Editing a minibinder against Gp27 from Loessnervirus

The starting design is a 93-residue minibinder that meets Gp27 mainly through a strand, a loop and a helix.

Target sequence: MKYELIPSELSELKGRVNRRDERMTYIRRNKSDDNTVGIRIGDDYVRIDVDLLMVAIEGSNSIDDKRIKALEEAHATLEKVANGLLPKG

Starting design: MSRRRRRRVRELEEVRLPGGVIVRAFAAYDEKKGEYRLPLLIYREEEEKDIEELLSKLFPVKEPEPPDPGLDFTKEELREMLEVLGERWAEEQ

Structure prediction before any mutation:
């Protein structure tokens, strides 16, 4: 990943995590008494167990959170190198 | 009687993970509830031949009429979901 692209990638990842958080809130609010929610995938409509769906969405957020953390650390290190704050190895 | 007879299962998506784990999602009609559900089939590639033999006995599926969606997922989002669930399944084995 090029240094100049890191801010854009971080913005995209954080946006995706925020949208998934909003989606999880919607699911909790709109689930049925049998703990299911309806989803549409293309032309298909299915009901899915809320716990299963939440595991999947939370898993995707966990992956993106780890990448966000890694990119933030890489960006900070590269800024220090660019500013001459770190010894060259 | 009431409704025309339909095949009860239609495959929606399949992902293949590193380590030979296959995850497939289906739309399957639940007659008790009168609605489609999303069962998952997760197995290792070594089992694929046996699984495909079992599945080949399923009848063709007539496309269901789309309902009003509460949540709209893309096929890419469904694939991502299957990847996460398959990886968790593999970790638990």
């Amino acid at each position: 990943m090029k240094y100049e692209l890191i801010p854009s990638e971080l913005s995209e990842l954080k946006g995706r995590v925020n949208r998934r958080d909003e989606r999880m809130t919607y699911i909790r609010r709109n689930k049925s008494d049998d703990n299911t929610v309806g989803i549409r995938i293309g032309d298909d409509y299915v009901r899915i167990d809320v716990d299963l769906l939440m595991v999947a969405i939370e898993g995707s957020n966990s992956i993106d959170d780890k990448r966000i953390k890694a990119l933030e650390e890489a960006h900070a290190t590269l800024e220090k190198v660019a500013n001459g704050l770190l010894p060259k190895g | 009687m009431s409704r025309r007879r339909r095949r009860r299962v239609r495959e929606l998506e399949e992902v293949r993970l590193p380590g030979g784990v296959i995850v497939r999602a289906f739309a399957a009609y639940d007659e008790k509830k009168g609605e489609y559900r999303l069962p998952l089939l997760i197995y290792r590639e070594e089992e694929e031949k046996d699984i495909e033999e079992l599945l080949s006995k399923l009848f063709p599926v007539k496309e269901p009429e789309p309902p009003d969606p509460g949540l709209d997922f893309t096929k890419e989002e469904l694939r991502e979901m299957l990847e996460v669930l398959g990886e968790r399944w593999a970790e638990e084995q």

The binder's third strand pairs with the target backbone at R47, its loop does likewise at target R40, and its second helix lies across target L52, V55 and A56. All structures and binding effects here are computed rather than measured, with each verdict reflecting how a structure prediction model rates the interface. Every variant edits the binder and is compared with the baseline, the best design so far.

1. What happens with R10->L and L85->F, where R10 forms a salt bridge with target D44 and helical L85 rests on target L52, V55 and A56? Prediction: Computed affinity is lower, and no reliable pose emerges. The lost charge pair or crowding by the larger ring could be responsible.

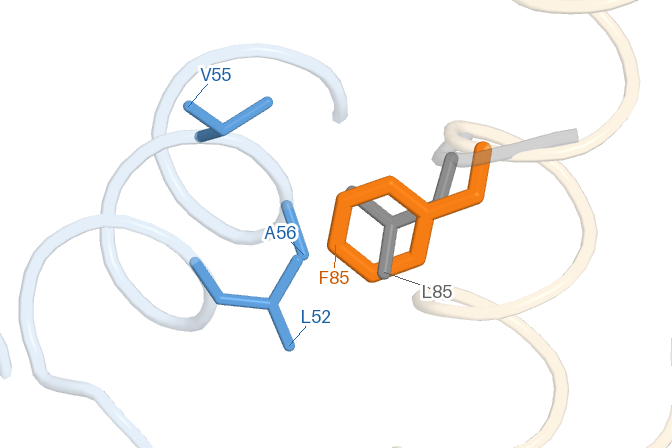
L85->F beside target L52, V55 and A56, with the old side chain gray, the new one orange and target residues blue. Only one of the repeated predictions is pictured each time, with dashes for its possible hydrogen bonds; the text follows the consensus of the predictions, so the two can differ.

2. How do the helix edits L78->E and M81->W fare, given that L78 touches target I41 and M81 touches target I48 and A56? Prediction: They are expected to weaken binding. The binder cannot be placed with confidence, perhaps because this nonpolar surface accepts a charge or a bulky ring poorly.

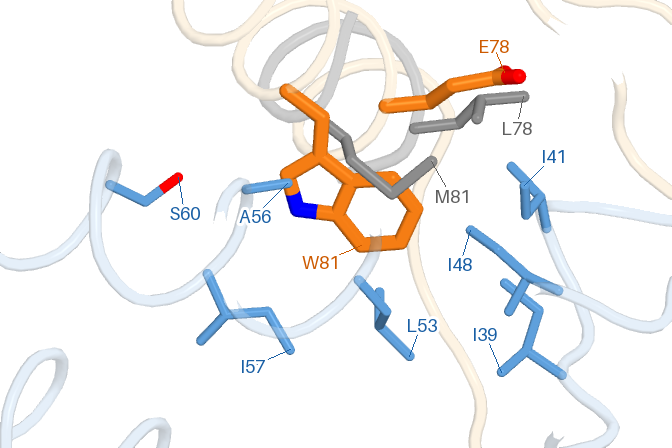
L78->E and M81->W near target I41, I48, L53 and A56.

3. What about P66->S, at a loop residue grazing target D43, with L78->F, against target I41? Prediction: The pair is tolerated, scoring about the same, and is not kept. S66 has no steady partner, while F78 still meets target I41, apparently preserving the nonpolar contact.

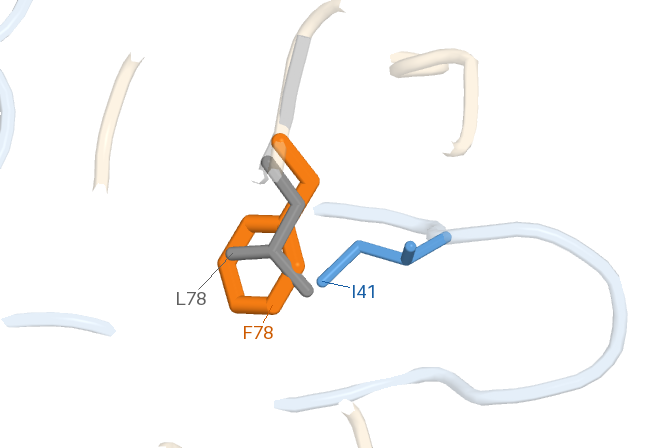
L78->F beside target I41.

4. What follows from L12->R and P66->R, where first-strand L12 leans on target D44 and P66 skims target D43? Prediction: The variant is inferior by the score. Its pose is uncertain, so contacts cannot explain the result, but nearby acids seem no guarantee that arginines will help.

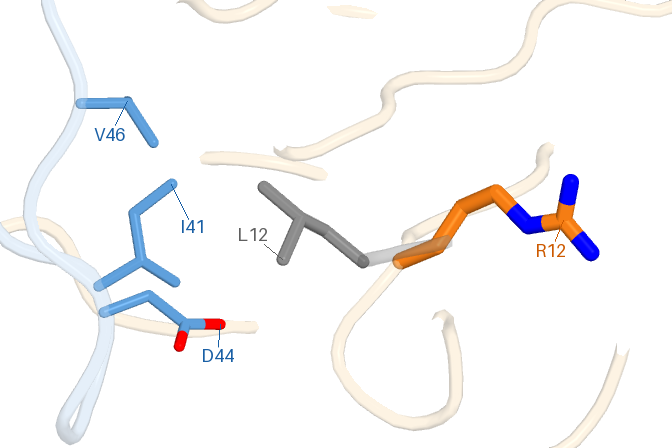
L12->R with target I41, D44 and V46.

5. How does the design respond to P64->V, at a loop position without steady target contact, and E80->D, which shortens a helix residue paired with target R20? Prediction: Modelled affinity is essentially unchanged, and the baseline stays. V64 remains unengaged, and D80 loses the salt bridge and only brushes target S60, suggesting that this bridge is dispensable.

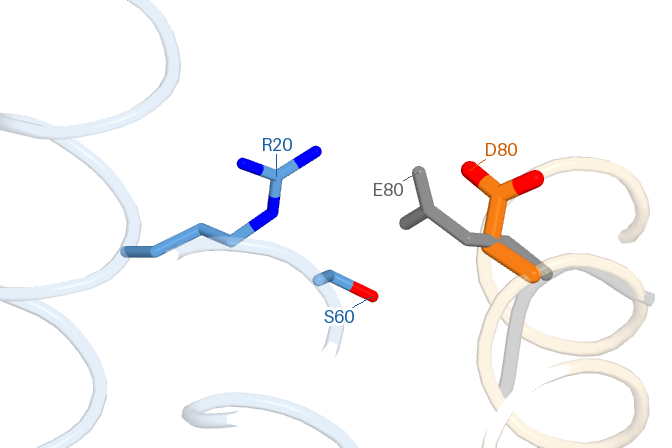
E80->D with target R20 and S60.

6. What do E35->D and L78->M do, when third-strand E35 forms a salt bridge with target R47 near target D34, and L78 meets target I41? Prediction: The variant scores about level and is not adopted. D35 touches target R47 without the bridge but escapes the like charge of target D34, possibly an even trade. M78 keeps the nonpolar contact.

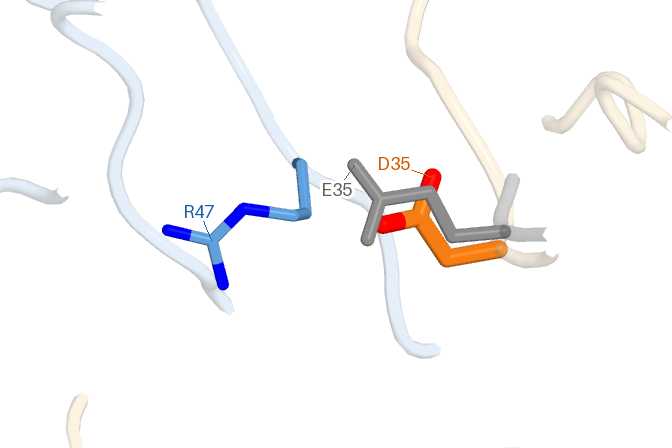
E35->D beside target R47.

7. What comes of L71->S and V84->I, where loop residue L71 nestles against target Y26, I27 and I39 and hydrogen-bonds to the target backbone at R40, while helical V84 covers target A56 and G59? Prediction: The edits are damaging by the score, leaving no dependable pose. Serine probably gives up hydrophobic packing, though isoleucine might also crowd the target helix.

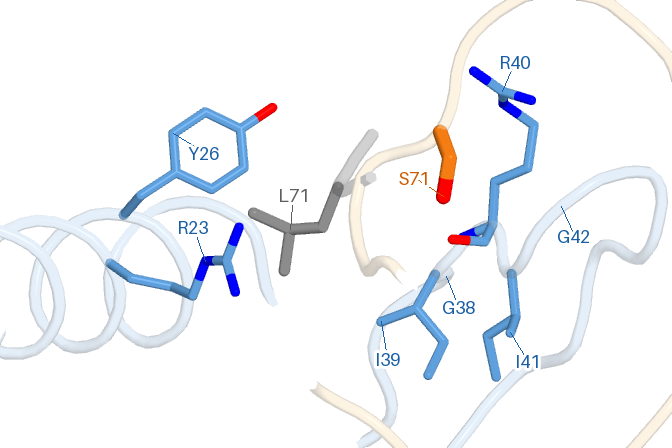
L71->S, overlaid on the baseline pose, with target Y26, I39 and R40.

8. What if E35->D, at the salt bridge to target R47, comes with D68->E, at a loop residue grazing target Y45? Prediction: Computed affinity holds about steady, as does the baseline. D35 again keeps contact but loses the bridge. E68 settles against target Y45, probably through its longer reach, without evident net benefit.

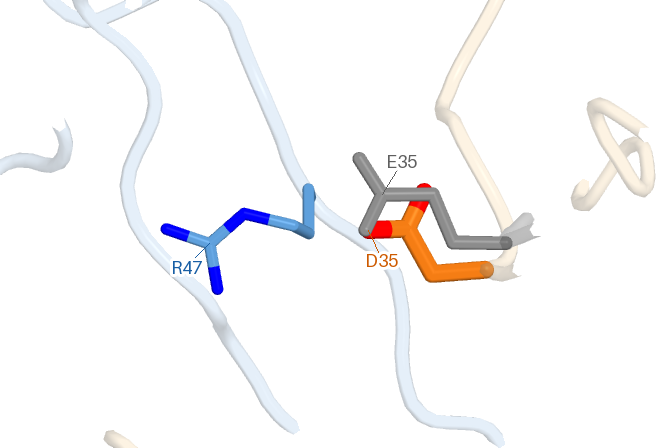
E35->D with target R47.

9. What results from Y36->N and K75->L, where Y36 touches target V46 and pairs backbones with target R47, and helical K75 skims target I41? Prediction: Modelled affinity is much higher, and this becomes the baseline. Both new residues keep the old contacts. Binder A27 and D72 gain packing on target D44 and R40 respectively, while binder L38 loses its backbone bond to target R47. A smaller strand residue or less charge beside a nonpolar patch may ease the fit, but the edits are not separated.

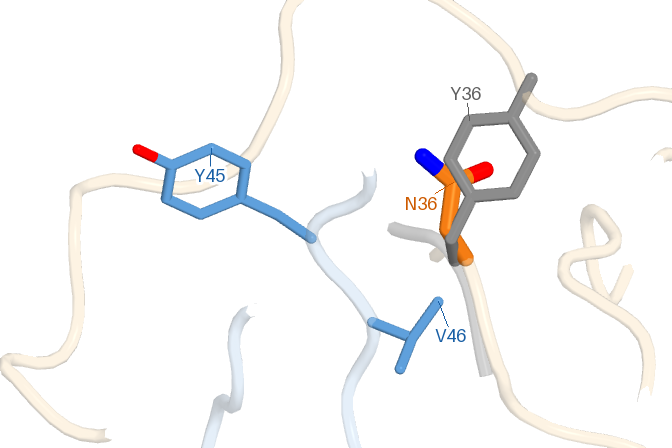
Y36->N with target Y45 and V46.

10. How do E35->K and L38->N fare, with E35 near target D34 and R47, and loop residue L38 against target V46? Prediction: Binding is expected to weaken. K35 forms a salt bridge with target D34 but lies against the like-charged target R47. N38 still touches target V46 and regains the backbone bond. Repulsion or lost hydrophobicity may outweigh these gains.

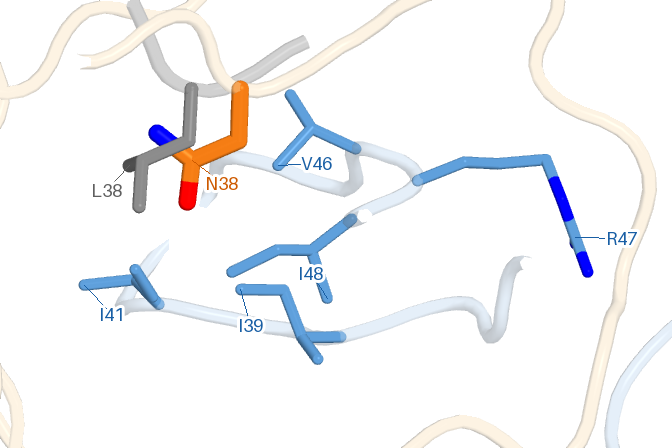
L38->N among target I39, I41, V46, R47 and I48.

11. What about L12->N and E80->W, with L12 now resting on target I41 and E80 paired with target R20? Prediction: Computed affinity is lower. N12 disengages, while W80 hydrogen-bonds to target S60 and lies against target S60 and I63. Since variant 5 sheds the same bridge harmlessly, the missing leucine or the added bulk is the likelier cost.

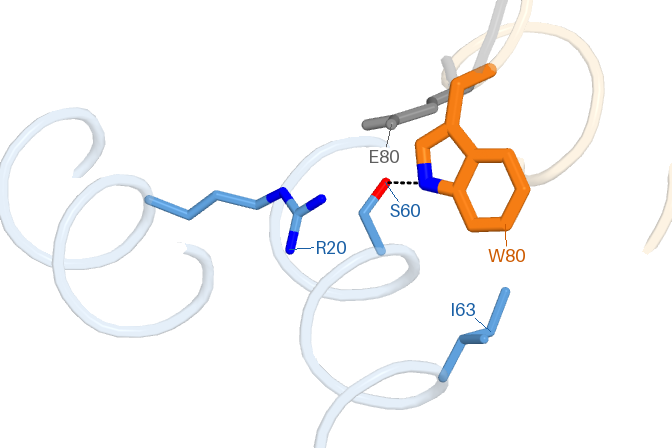
E80->W with target R20, S60 and I63.

12. What is the effect of R37->N and E80->A, where strand residue R37 lies along target R47 and E80 pairs with target R20? Prediction: The variant is far inferior by the score. N37 only grazes target V46 and R47, and A80 scarcely reaches target S60. Lost packing at binder position 37 is a plausible cause, though alanine may contribute.

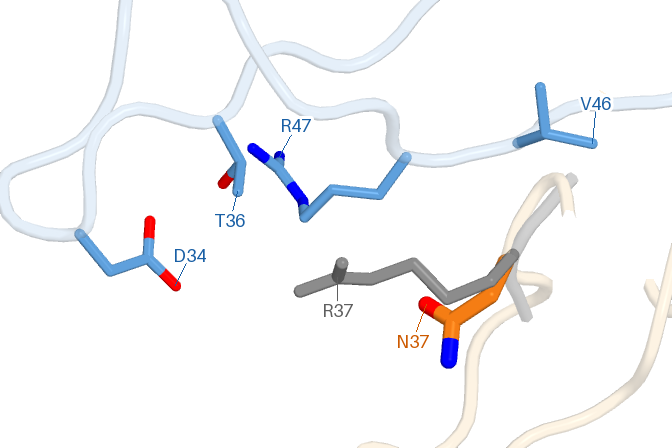
R37->N with target D34, T36, V46 and R47.

13. What follows from A27->K, at a second-strand residue touching target D44, and E65->Y, at a loop position with no steady partner? Prediction: The pair is expected to weaken binding. K27 gains a salt bridge with target D44 and reaches target V46, while Y65 stays free. Binder L71 and D72 lose packing on target V37 and R40 respectively, which may cost more than the bridge earns.

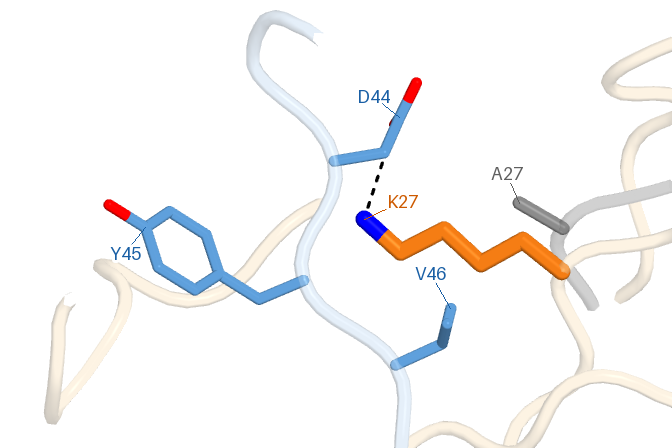
A27->K with target D44, Y45 and V46.

14. How does the design take R37->M and F73->I, where R37 touches target R47 and loop residue F73 touches target R23, I39 and L53? Prediction: The edits are advantageous by the score and enter the baseline. M37 keeps the packing, I73 sits on target I39 and I41 with its backbone bond to target R40 intact, and binder L38 regains its bond to target R47. Methionine may help by offering length without positive charge, and isoleucine may fit the target strand better.

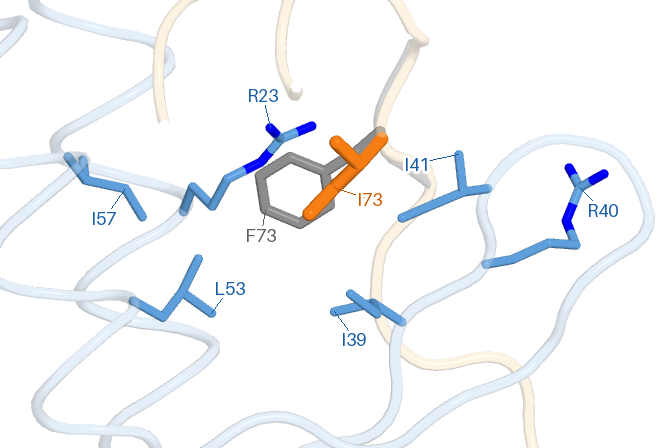
F73->I with target R23, I39, R40, I41 and L53.

15. What happens with N36->W, against target V46, and the reversal I73->F, against target I39 and I41? Prediction: Modelled affinity is much lower. W36 keeps the strand contacts and F73 recovers its former partners, so contacts explain little. The drop exceeds the preceding gain, hinting that bulk at binder position 36 adds a cost.

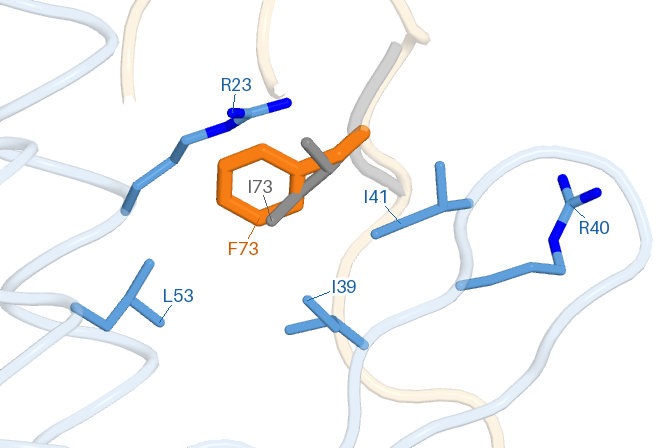
I73->F with target R23, I39, R40, I41 and L53.

16. What do N36->Y and M37->E do at neighbouring strand positions that touch target V46 and R47? Prediction: They are expected to weaken binding greatly, and no trustworthy pose results. The restored ring may fit poorly, or glutamate may be repelled by target D34 despite the nearby arginine.

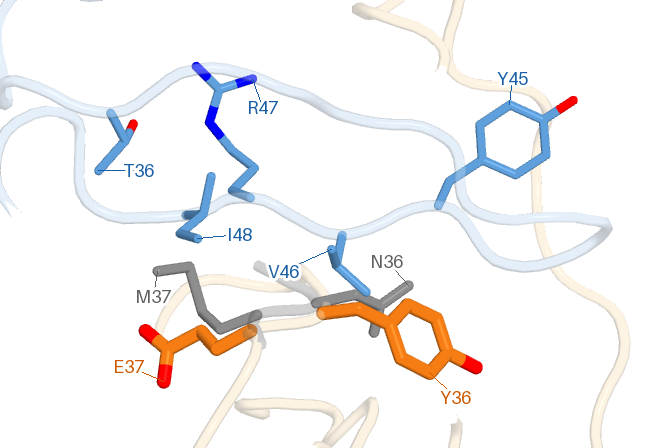
N36->Y and M37->E with target T36, Y45, V46 and R47.

17. What comes of L40->I, at a fourth-strand residue against target L52, and P69->E, at a loop residue now grazing target Y26? Prediction: The variant is superior by the score and becomes the baseline. Both positions keep their contacts, while binder L38 gains packing on target I48 and binder L75 on target I41. A subtle reseating may be responsible, though neither edit can be credited alone.

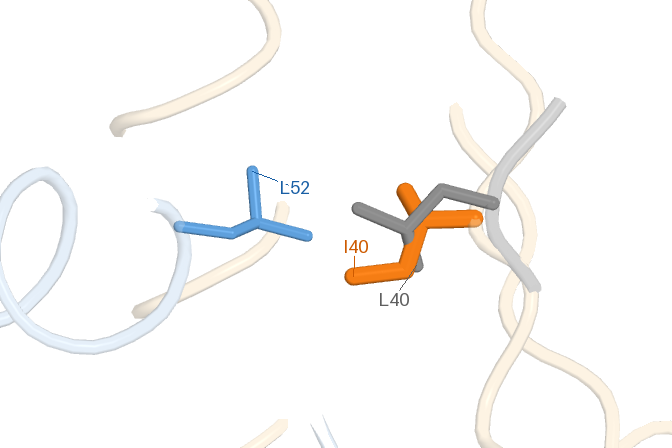
L40->I beside target L52.

Variant 17 is the best design overall, carrying Y36->N, R37->M, L40->I, P69->E, F73->I and K75->L. Its interface is modelled confidently, and its predicted affinity is much higher than the starting design's.

Final design: MSRRRRRRVRELEEVRLPGGVIVRAFAAYDEKKGENMLPILIYREEEEKDIEELLSKLFPVKEPEPPDEGLDITLEELREMLEVLGERWAEEQ

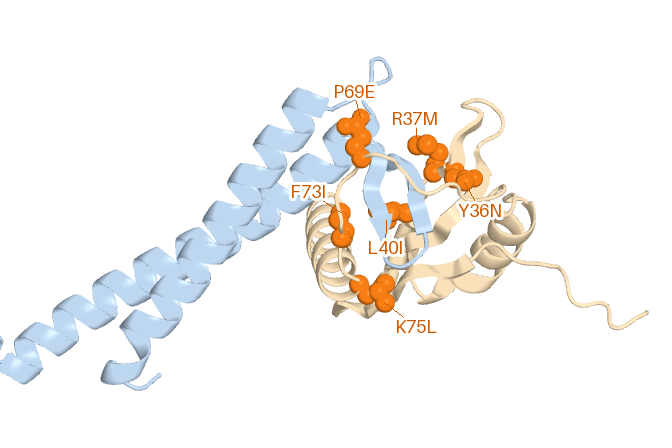
The final complex, with the target pale blue, the binder pale orange and side chains that differ from the start as orange spheres.

What does Gp27 want from a binder? The predictions favor backbone pairing surrounded by nonpolar packing. Binder N36 and L38 pair with target R47, while binder L71 and I73 pair with the target strand around R40 and cover target I39. Binder L75 and L78 meet target I41, and binder I40, M81, V84 and L85 cover the target helix from L52 to G59. Salt bridges from binder R10, D72, E77 and E80 complete the interface, though the last appears dispensable.

Because edits come in pairs, individual preferences are inferences. On the binder, the predictions favor compact asparagine over an aromatic ring at 36, a long uncharged side chain at 37, isoleucine at 73 and a hydrophobic residue at 78, where several shapes are tolerated. They argue against polar replacements for the binder's leucines at 12, 38, 71 and 78, larger side chains at 81, 84 and 85, and new salt bridges that come at the expense of existing packing.